Engineer: The surface this nanobody covers is a largely nonpolar patch of helices, bordered by polar loops, on tRNA 2-thiouridine synthesizing protein C from Marinagarivorans.

Target: MQPCDLLFIFRHSPYGSSLGREGLEAALAAGAFEQNMAILFLDDGVFQLISNQAAEAIQRKSHQKMSAALPLFGIDTLYAASDSLKARNLDADATTLDVQLLSTDEIRTLMNSAKTVLSF

Starting nanobody: QVQLQESGGGLVQAGDSLRLSCAASGRTSSIVAMGWFRQAPGKEREFVAGILVDTGGAHYADFVKGRFTISRDNVKNTVYLQMNSLKPEDTAVYYCAADTLTENSRSPRAKIYWGQGTQVTVSS

Modelled complex:
């Protein structure tokens, strides 16, 4: 885990609100390699990392495609809360993106060390 | 698997323009974004420009400052980088990249594929 200047925290599922999409658009617009930034998927935000092969689908596929582009746009410091995945019975090995799993203590350190934190 | 072939590099003078092309082949339906990176000798590879396949949204590195434009031909699965007002500092190997997400896979996973690179040399 490395310190960062700008931390995006994604807390919401890609379903049920526009906050997941808004956060993703904001992160992409930030031009990530100009800033030392990271994304943490926390709480229901971990659902943004999971493919649902039986899903409906057009809106979820659009979100998954956009989030998959994060590394190409230079946003490749990606974290996920281990406890959030466990609490939702999600397999950390089946995520669509390469993420580093963080413990609650590591998340606290990350949030305290970031110069700016934006939560979506 | 996706294969990428860059073309259009060369030797030019400062102030000139070049247009780079990158043709994608293979499993191109999995491509979600395409872009360009560059690497000068002794430096790390750095992002230049990227374009989202579904929306056409384009993003640029700050050093581009409106000099470069990325575009894509969806039918040909080809991305272009129009480079205007070239400076000696733009001298580098330019790499095409494609970010993929395999749909309808049991375990879909994002992966970036890279081209072999094309040399751009800008003399003063």
């Amino acid at each position: 885990m490395q310190p960062c200047d700008l931390l995006f925290i994604f807390r919401h599922s890609p379903y049920g609100s526009s906050l997941g999409r808004e956060g993703l658009e904001a992160a992409l617009a930030a031009g990530a390699f100009e800033q030392n930034m990271a994304i943490l998927f926390l709480d229901d935000g971990v659902f943004q990392l999971i493919s649902n092969q039986a899903a409906e689908a057009i809106q979820r596929k659009s979100h998954q495609k956009m989030s998959a582009a994060l590394p190409l746009f230079g946003i490749d410091t990606l974290y996920a809360a281990s406890d959030s995945l466990k609490a939702r019975n999600l397999d950390a090995d089946a995520t669509t993106l390469d993420v580093q799993l963080l413990s609650t203590d590591e998340i606290r350190t990350l949030m305290n060390s970031a110069k700016t934190v934006l939560s979506f | 698997q996706v294969q990428l072939q860059e073309s259009g590099g060369g030797l030019v003078q400062a102030g000139d323009s070049l247009r780079l092309s990158c043709a994608a082949s293979g499993r191109t339906s999995s491509i979600v974004a395409m872009g360009w990176f560059r690497q000068a000798p002794g430096k790390e590879r750095e992002f230049v420009a990227g374009i989202l396949v579904d929306t056409g949204g384009a993003h640029y590195a700050d050093f581009v400052k409106g000099r470069f434009t990325i575009s894509r031909d969806n039918v040909k699965n080809t991305v272009y980088l129009q480079m205007n007002s070239l400076k000696p500092e733009d001298t580098a190997v330019y790499y095409c990249a494609a970010d993929t997400l395999t749909e309808n896979s049991r375990s879909p996973r994002a992966k970036i594929y890279w081209g072999q690179g094309t040399q751009v040399t800008v003399s003063s």

Analyst: Numbering is sequential along each chain, with no antibody scheme. Every structure and binding effect here is inferred by computation, not measured.

Engineer: What does L52A/R106P do to the starting design?

Analyst: Predicted binding is weaker, so the start remains the working design. Leu52 in CDR2 rests against target Phe73, while Arg106 in CDR3 has no steady partner. Alanine may give up that packing and proline may constrain the loop, but the candidate has no reliable pose to support either idea.

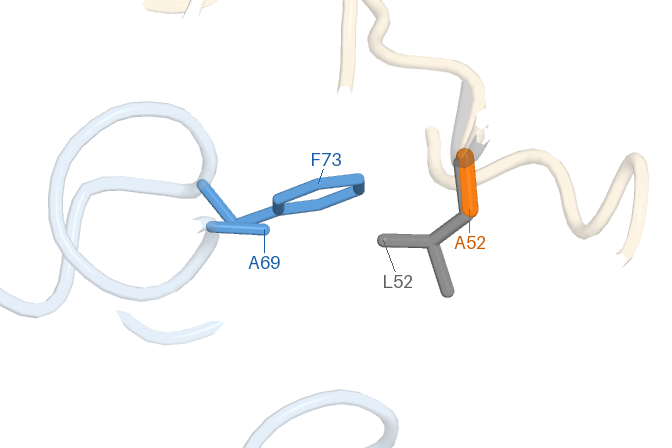
L52A overlaid on the earlier pose near target Ala69 and Phe73, with the old side chain gray, the new one orange and target residues blue. Throughout, dashed lines are the polar contacts of just the one model drawn; some don't hold up in repeat predictions, and the text doesn't count them.

Engineer: And A97R/R109K, both in CDR3?

Analyst: The modelled interaction is essentially unchanged, and neither is kept. Arg97 packs against target Leu72, which alanine only grazed. Lys109 keeps a hydrogen bond to the target's Thr95 backbone and reaches Asp93 and Thr96, but lacks arginine's salt bridge to Asp98. Binder Ala110 and Ile112 also lose packing, so gains and losses may cancel.

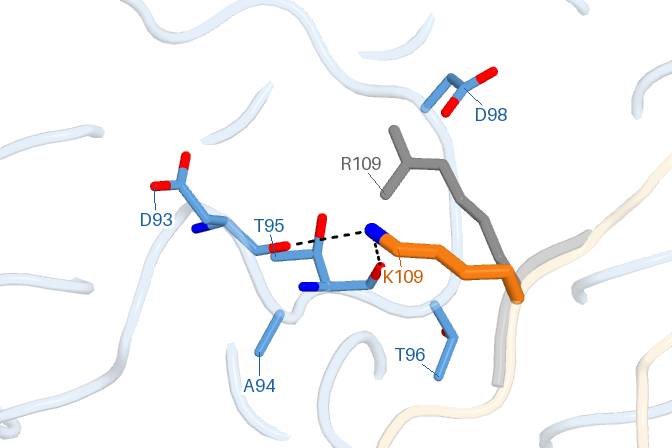
R109K beside target Asp93, Thr95, Thr96 and Asp98.

Engineer: How does D54E/P108L fare?

Analyst: It is expected to reduce affinity and is dropped. In the working design, CDR2's Asp54 forms a salt bridge with target Lys65, and CDR3's Pro108 touches target Ser51. The candidate cannot be placed confidently, so contacts leave the loss unexplained.

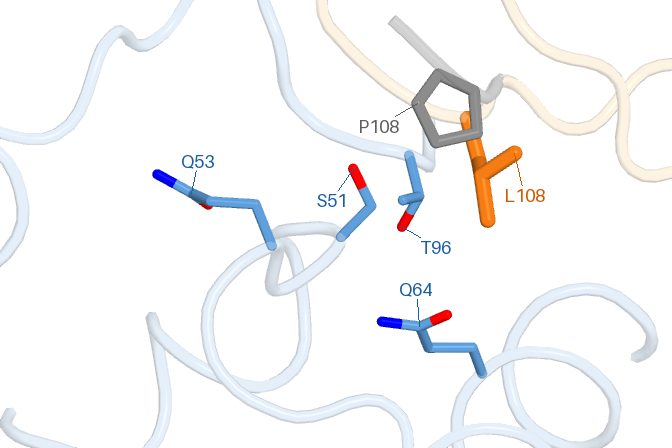
P108L near target Ser51, Gln53, Gln64 and Thr96.

Engineer: What about L52F/S107Y?

Analyst: The modelled interaction gets stronger, and this becomes the working design. Where leucine met only target Phe73, Phe52 also reaches Leu28, Met66 and Ala69, a nonpolar cluster suited to a broad ring. In CDR3, Tyr107 lies against target Ala94, where serine had no lasting contact. Either ring may contribute, apparently outweighing lost contacts at binder Val32 and Asp99.

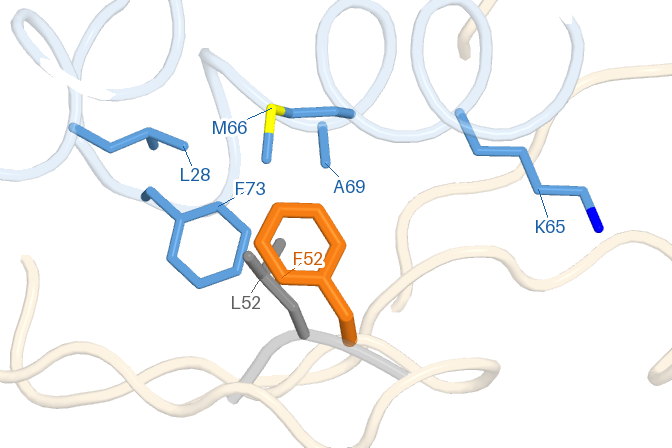
L52F among target Leu28, Met66, Ala69 and Phe73.

Engineer: What happens with M34F/F52L?

Analyst: Predicted binding is much weaker, and the pair is discarded. Back as leucine, residue 52 retains only target Phe73, and binder Ala33 loses its own contact with that ring. Residue 34 in CDR1 hardly reaches target Leu72 in either form. Lost aromatic packing is a plausible cause, though Phe34 could also disturb the nanobody's core.

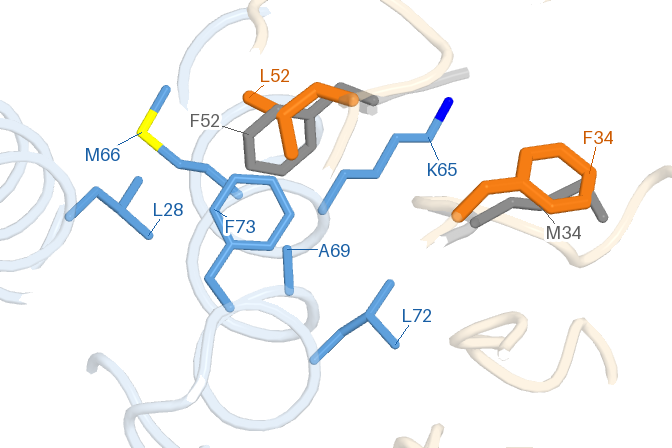
M34F/F52L with target Leu28, Met66, Ala69, Leu72 and Phe73.

Engineer: And R106T/A110N?

Analyst: Expected affinity stays about level, so the working design stands. Neither residue at 106 engages the target steadily. Asn110 in CDR3 preserves alanine's packing with target Ala68 and its backbone hydrogen bond to Thr96, which needs no particular side chain. An added contact with target Leu97 brings no evident benefit.

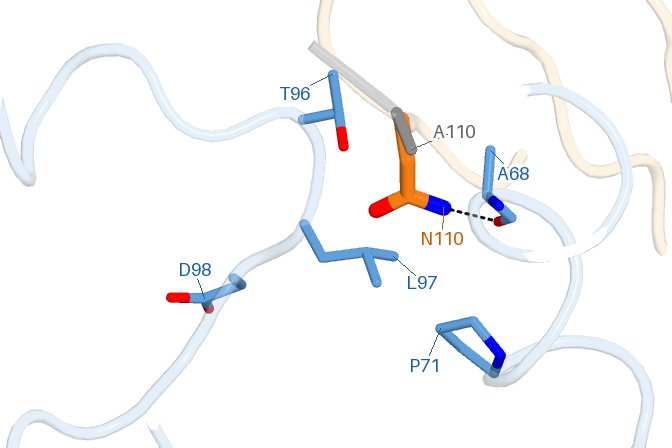
A110N beside target Ala68, Thr96 and Leu97.

Engineer: How about P108L/I112M?

Analyst: This pair is predicted to stabilize the complex and is carried forward. Unlike proline, Leu108 has a backbone NH, and its backbone now hydrogen-bonds to target Ser51 while its packing extends to Gln64. Flexible Met112, also in CDR3, spans target Pro71 and Leu72, where isoleucine met only Pro71. P108L fared differently alongside D54E, so its partner substitution or the background probably matters.

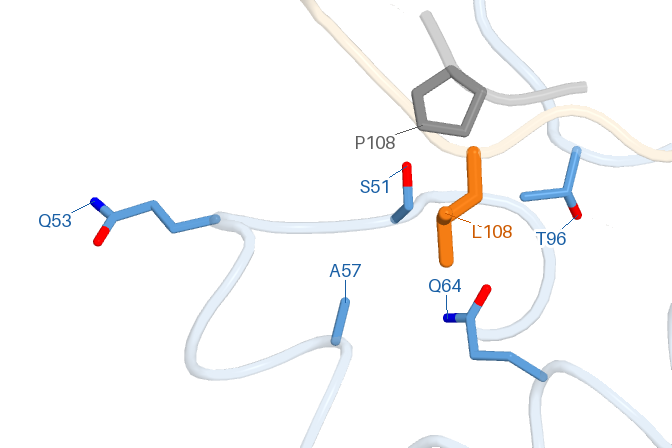
P108L with target Ser51, Gln53, Gln64 and Thr96.

Engineer: What does D99A/R109K do?

Analyst: It is expected to enhance affinity, and both substitutions stay. Ala99 in CDR3 still touches target Leu72, though no longer Ala69. Lys109 retains arginine's bonds to target Thr95 and Asp98, and binder Leu108 and Ala110 gain contacts with target Thr96. Removing a charge beside nonpolar residues may lower the cost of shedding water, but neither substitution is tested alone.

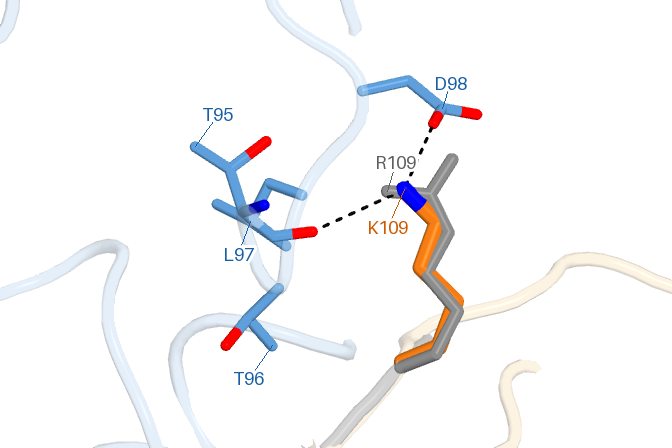
R109K along target Thr95, Thr96, Leu97 and Asp98.

Engineer: And V32D/R106Y/L108Y?

Analyst: The modelled interaction gets far weaker, so none is kept. In the working design, Arg106 now has a salt bridge to target Asp91 and a backbone hydrogen bond to Asn52; tyrosine trades both for contact with Gln53. Asp32 in CDR1 touches target Lys65 as valine did, adding charge without a salt bridge. Tyr108 gains a hydrogen bond to target Lys61 but loses the one to Thr96. Any of these could contribute.

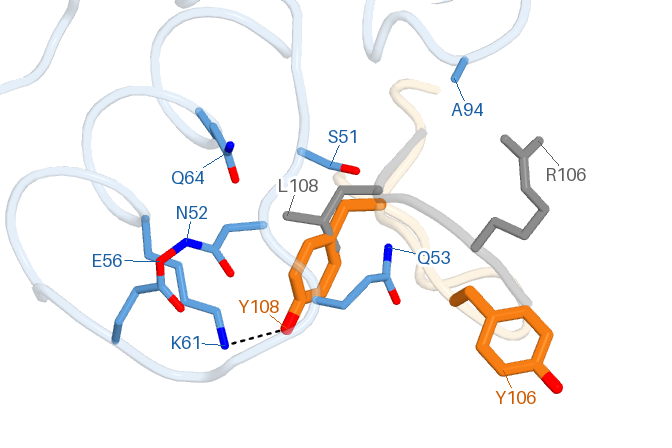
R106Y/L108Y near target Ser51, Asn52, Gln53 and Lys61.

Engineer: What comes of S29D/E103R/L108N?

Analyst: Predicted binding is stronger, making this the working design. Glu103 in CDR3 only brushed target Asn52, whereas arginine forms a salt bridge with Glu56. Asn108 keeps the contacts with target Ser51 and, though the Thr96 bond goes, hydrogen-bonds to Glu56 and Gln64. Both seem suited to this polar rim. Residue 29 in CDR1 has no steady contact before or after.

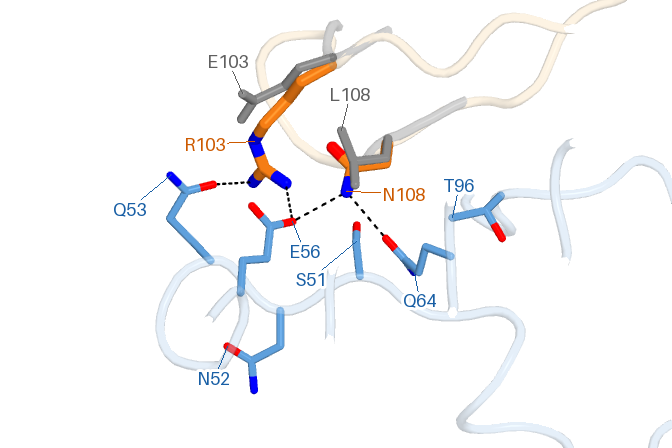
E103R/L108N with target Ser51, Asn52, Glu56 and Gln64.

Engineer: How does L101V/A110G compare?

Analyst: It is predicted to destabilize the complex greatly and is set aside. Leu101 in CDR3 lies across target Gln64, Lys65 and Ala68, while the shorter valine scarcely reaches Ala68. Gly110 keeps the backbone bond to target Thr96 but loses Ala68 packing, and binder Ala33, Phe47 and Asn108 shed contacts too. Trimming both side chains probably leaves a gap, and glycine may loosen the loop.

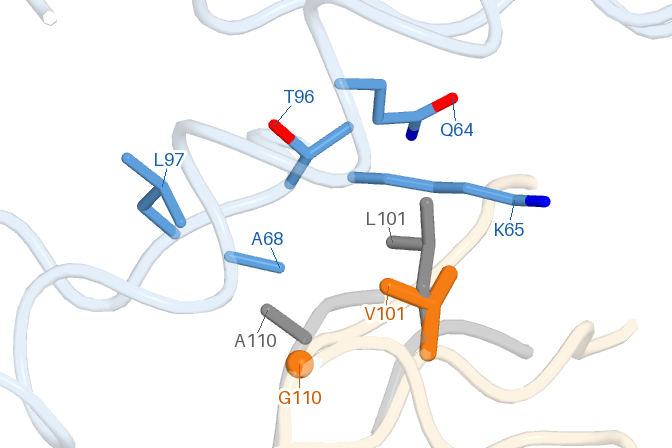
L101V/A110G against target Gln64, Lys65, Ala68 and Thr96.

Engineer: And D54E/N108L?

Analyst: Predicted binding hardly moves, and the working design is retained. Asp54 has no steady contact by now, and the longer glutamate restores a salt bridge to target Lys65. Leu108, however, gives up asparagine's hydrogen bonds to target Glu56 and Gln64. The effects may offset each other.

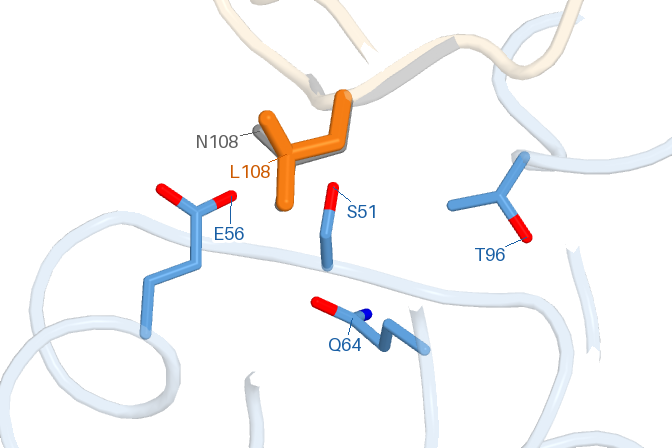
N108L beside target Ser51, Glu56 and Gln64.

Engineer: What about G35S/G50D/R106N?

Analyst: This candidate is expected to reduce affinity sharply and is dropped. Gly35 in CDR1 and Gly50 in CDR2 lie just at target Leu72, with Gly50 also near Phe73. No dependable pose emerges, but a carboxylate there could be costly to bury, and Asn106 cannot replace arginine's salt bridge to target Asp91.

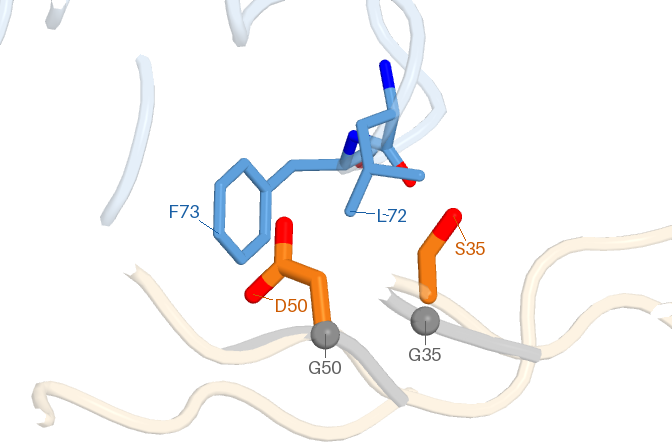
G35S/G50D overlaid on the earlier pose near target Leu72 and Phe73.

Engineer: How does F52Y/Y107I fare?

Analyst: The modelled interaction gets weaker, so neither is adopted. Tyr52 keeps target Met66, Ala69 and Phe73 but loses Leu28, perhaps because its hydroxyl fits that nonpolar cluster poorly. Ile107 touches target Ala94 but not Thr95, which tyrosine also covers. The two effects cannot be separated.

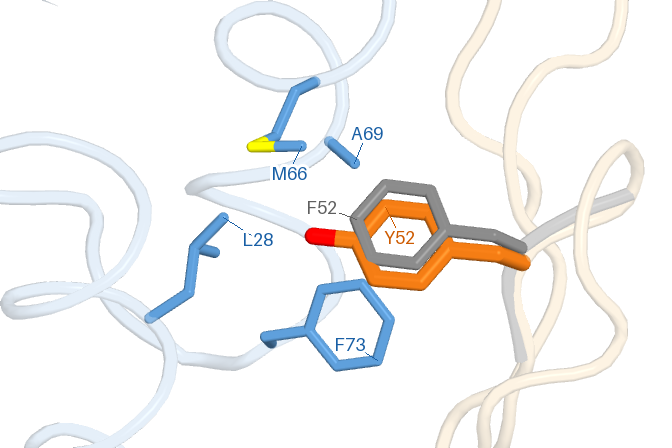
F52Y among target Leu28, Met66, Ala69 and Phe73.

Engineer: And G50N/Y107F?

Analyst: Expected affinity is much the same, and the pair is not kept. Asn50 packs against target Leu72 and Phe73 and hydrogen-bonds to the Leu72 backbone, so this position can accommodate more than glycine. However, binder Ala33 and Phe47 lose packing on that patch, and Phe107 keeps target Ala94 but loses Thr95, which may balance the gain.

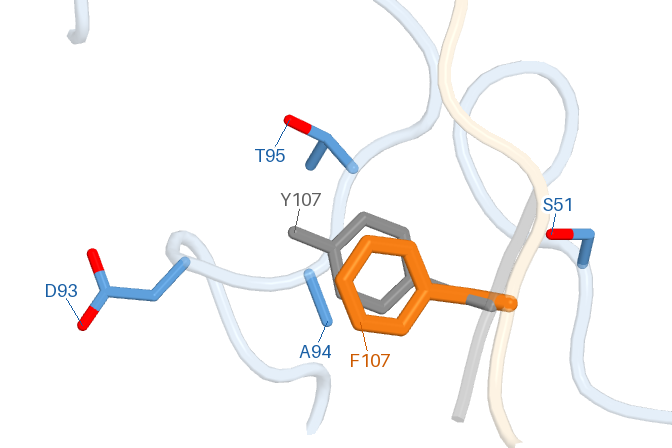
Y107F near target Asp93, Ala94 and Thr95.

Engineer: Which design is best overall?

Analyst: The one carrying S29D/L52F/D99A/E103R/S107Y/P108N/R109K/I112M, whose predicted binding is far stronger than the start's, with a confidently modelled interface.

Its sequence: QVQLQESGGGLVQAGDSLRLSCAASGRTDSIVAMGWFRQAPGKEREFVAGIFVDTGGAHYADFVKGRFTISRDNVKNTVYLQMNSLKPEDTAVYYCAAATLTRNSRYNKAKMYWGQGTQVTVSS

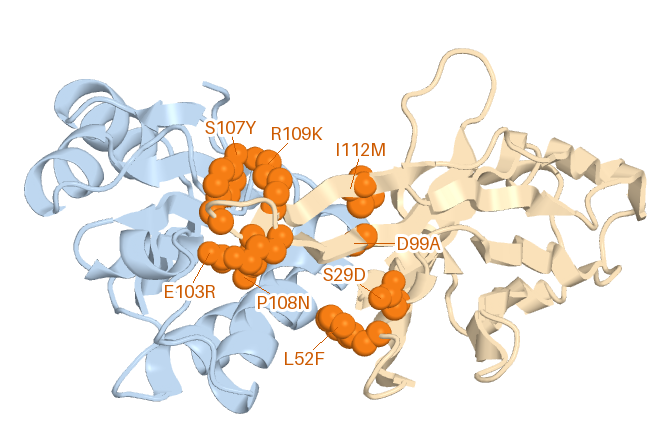
The final complex, with the target pale blue, the binder pale orange and side chains that differ from the start as orange spheres.

Engineer: What does this target want from a binder?

Analyst: The predictions favor nonpolar cover over target Leu72 and Phe73, supplied by binder Ala33, Phe37, Phe47, Ala99 and Met112, with His59 alongside. They favor phenylalanine at binder position 52, reaching target Leu28, Met66 and Ala69, and enough side chain at binder positions 101 and 110 to meet target Ala68.

Around that center, they favor matched polar groups: binder Arg103, Arg106 and Lys109 facing target Glu56, Asp91 and Asp98, respectively. CDR3 also makes backbone hydrogen bonds to target Ser51 and Thr96, with an aromatic ring at binder position 107 and asparagine or leucine at 108.

They argue against shrinking the packing residues at 52, 101 and 110, or placing unpaired acidic side chains beside the nonpolar patch. Because the substitutions come in groups, each single-position preference remains an inference.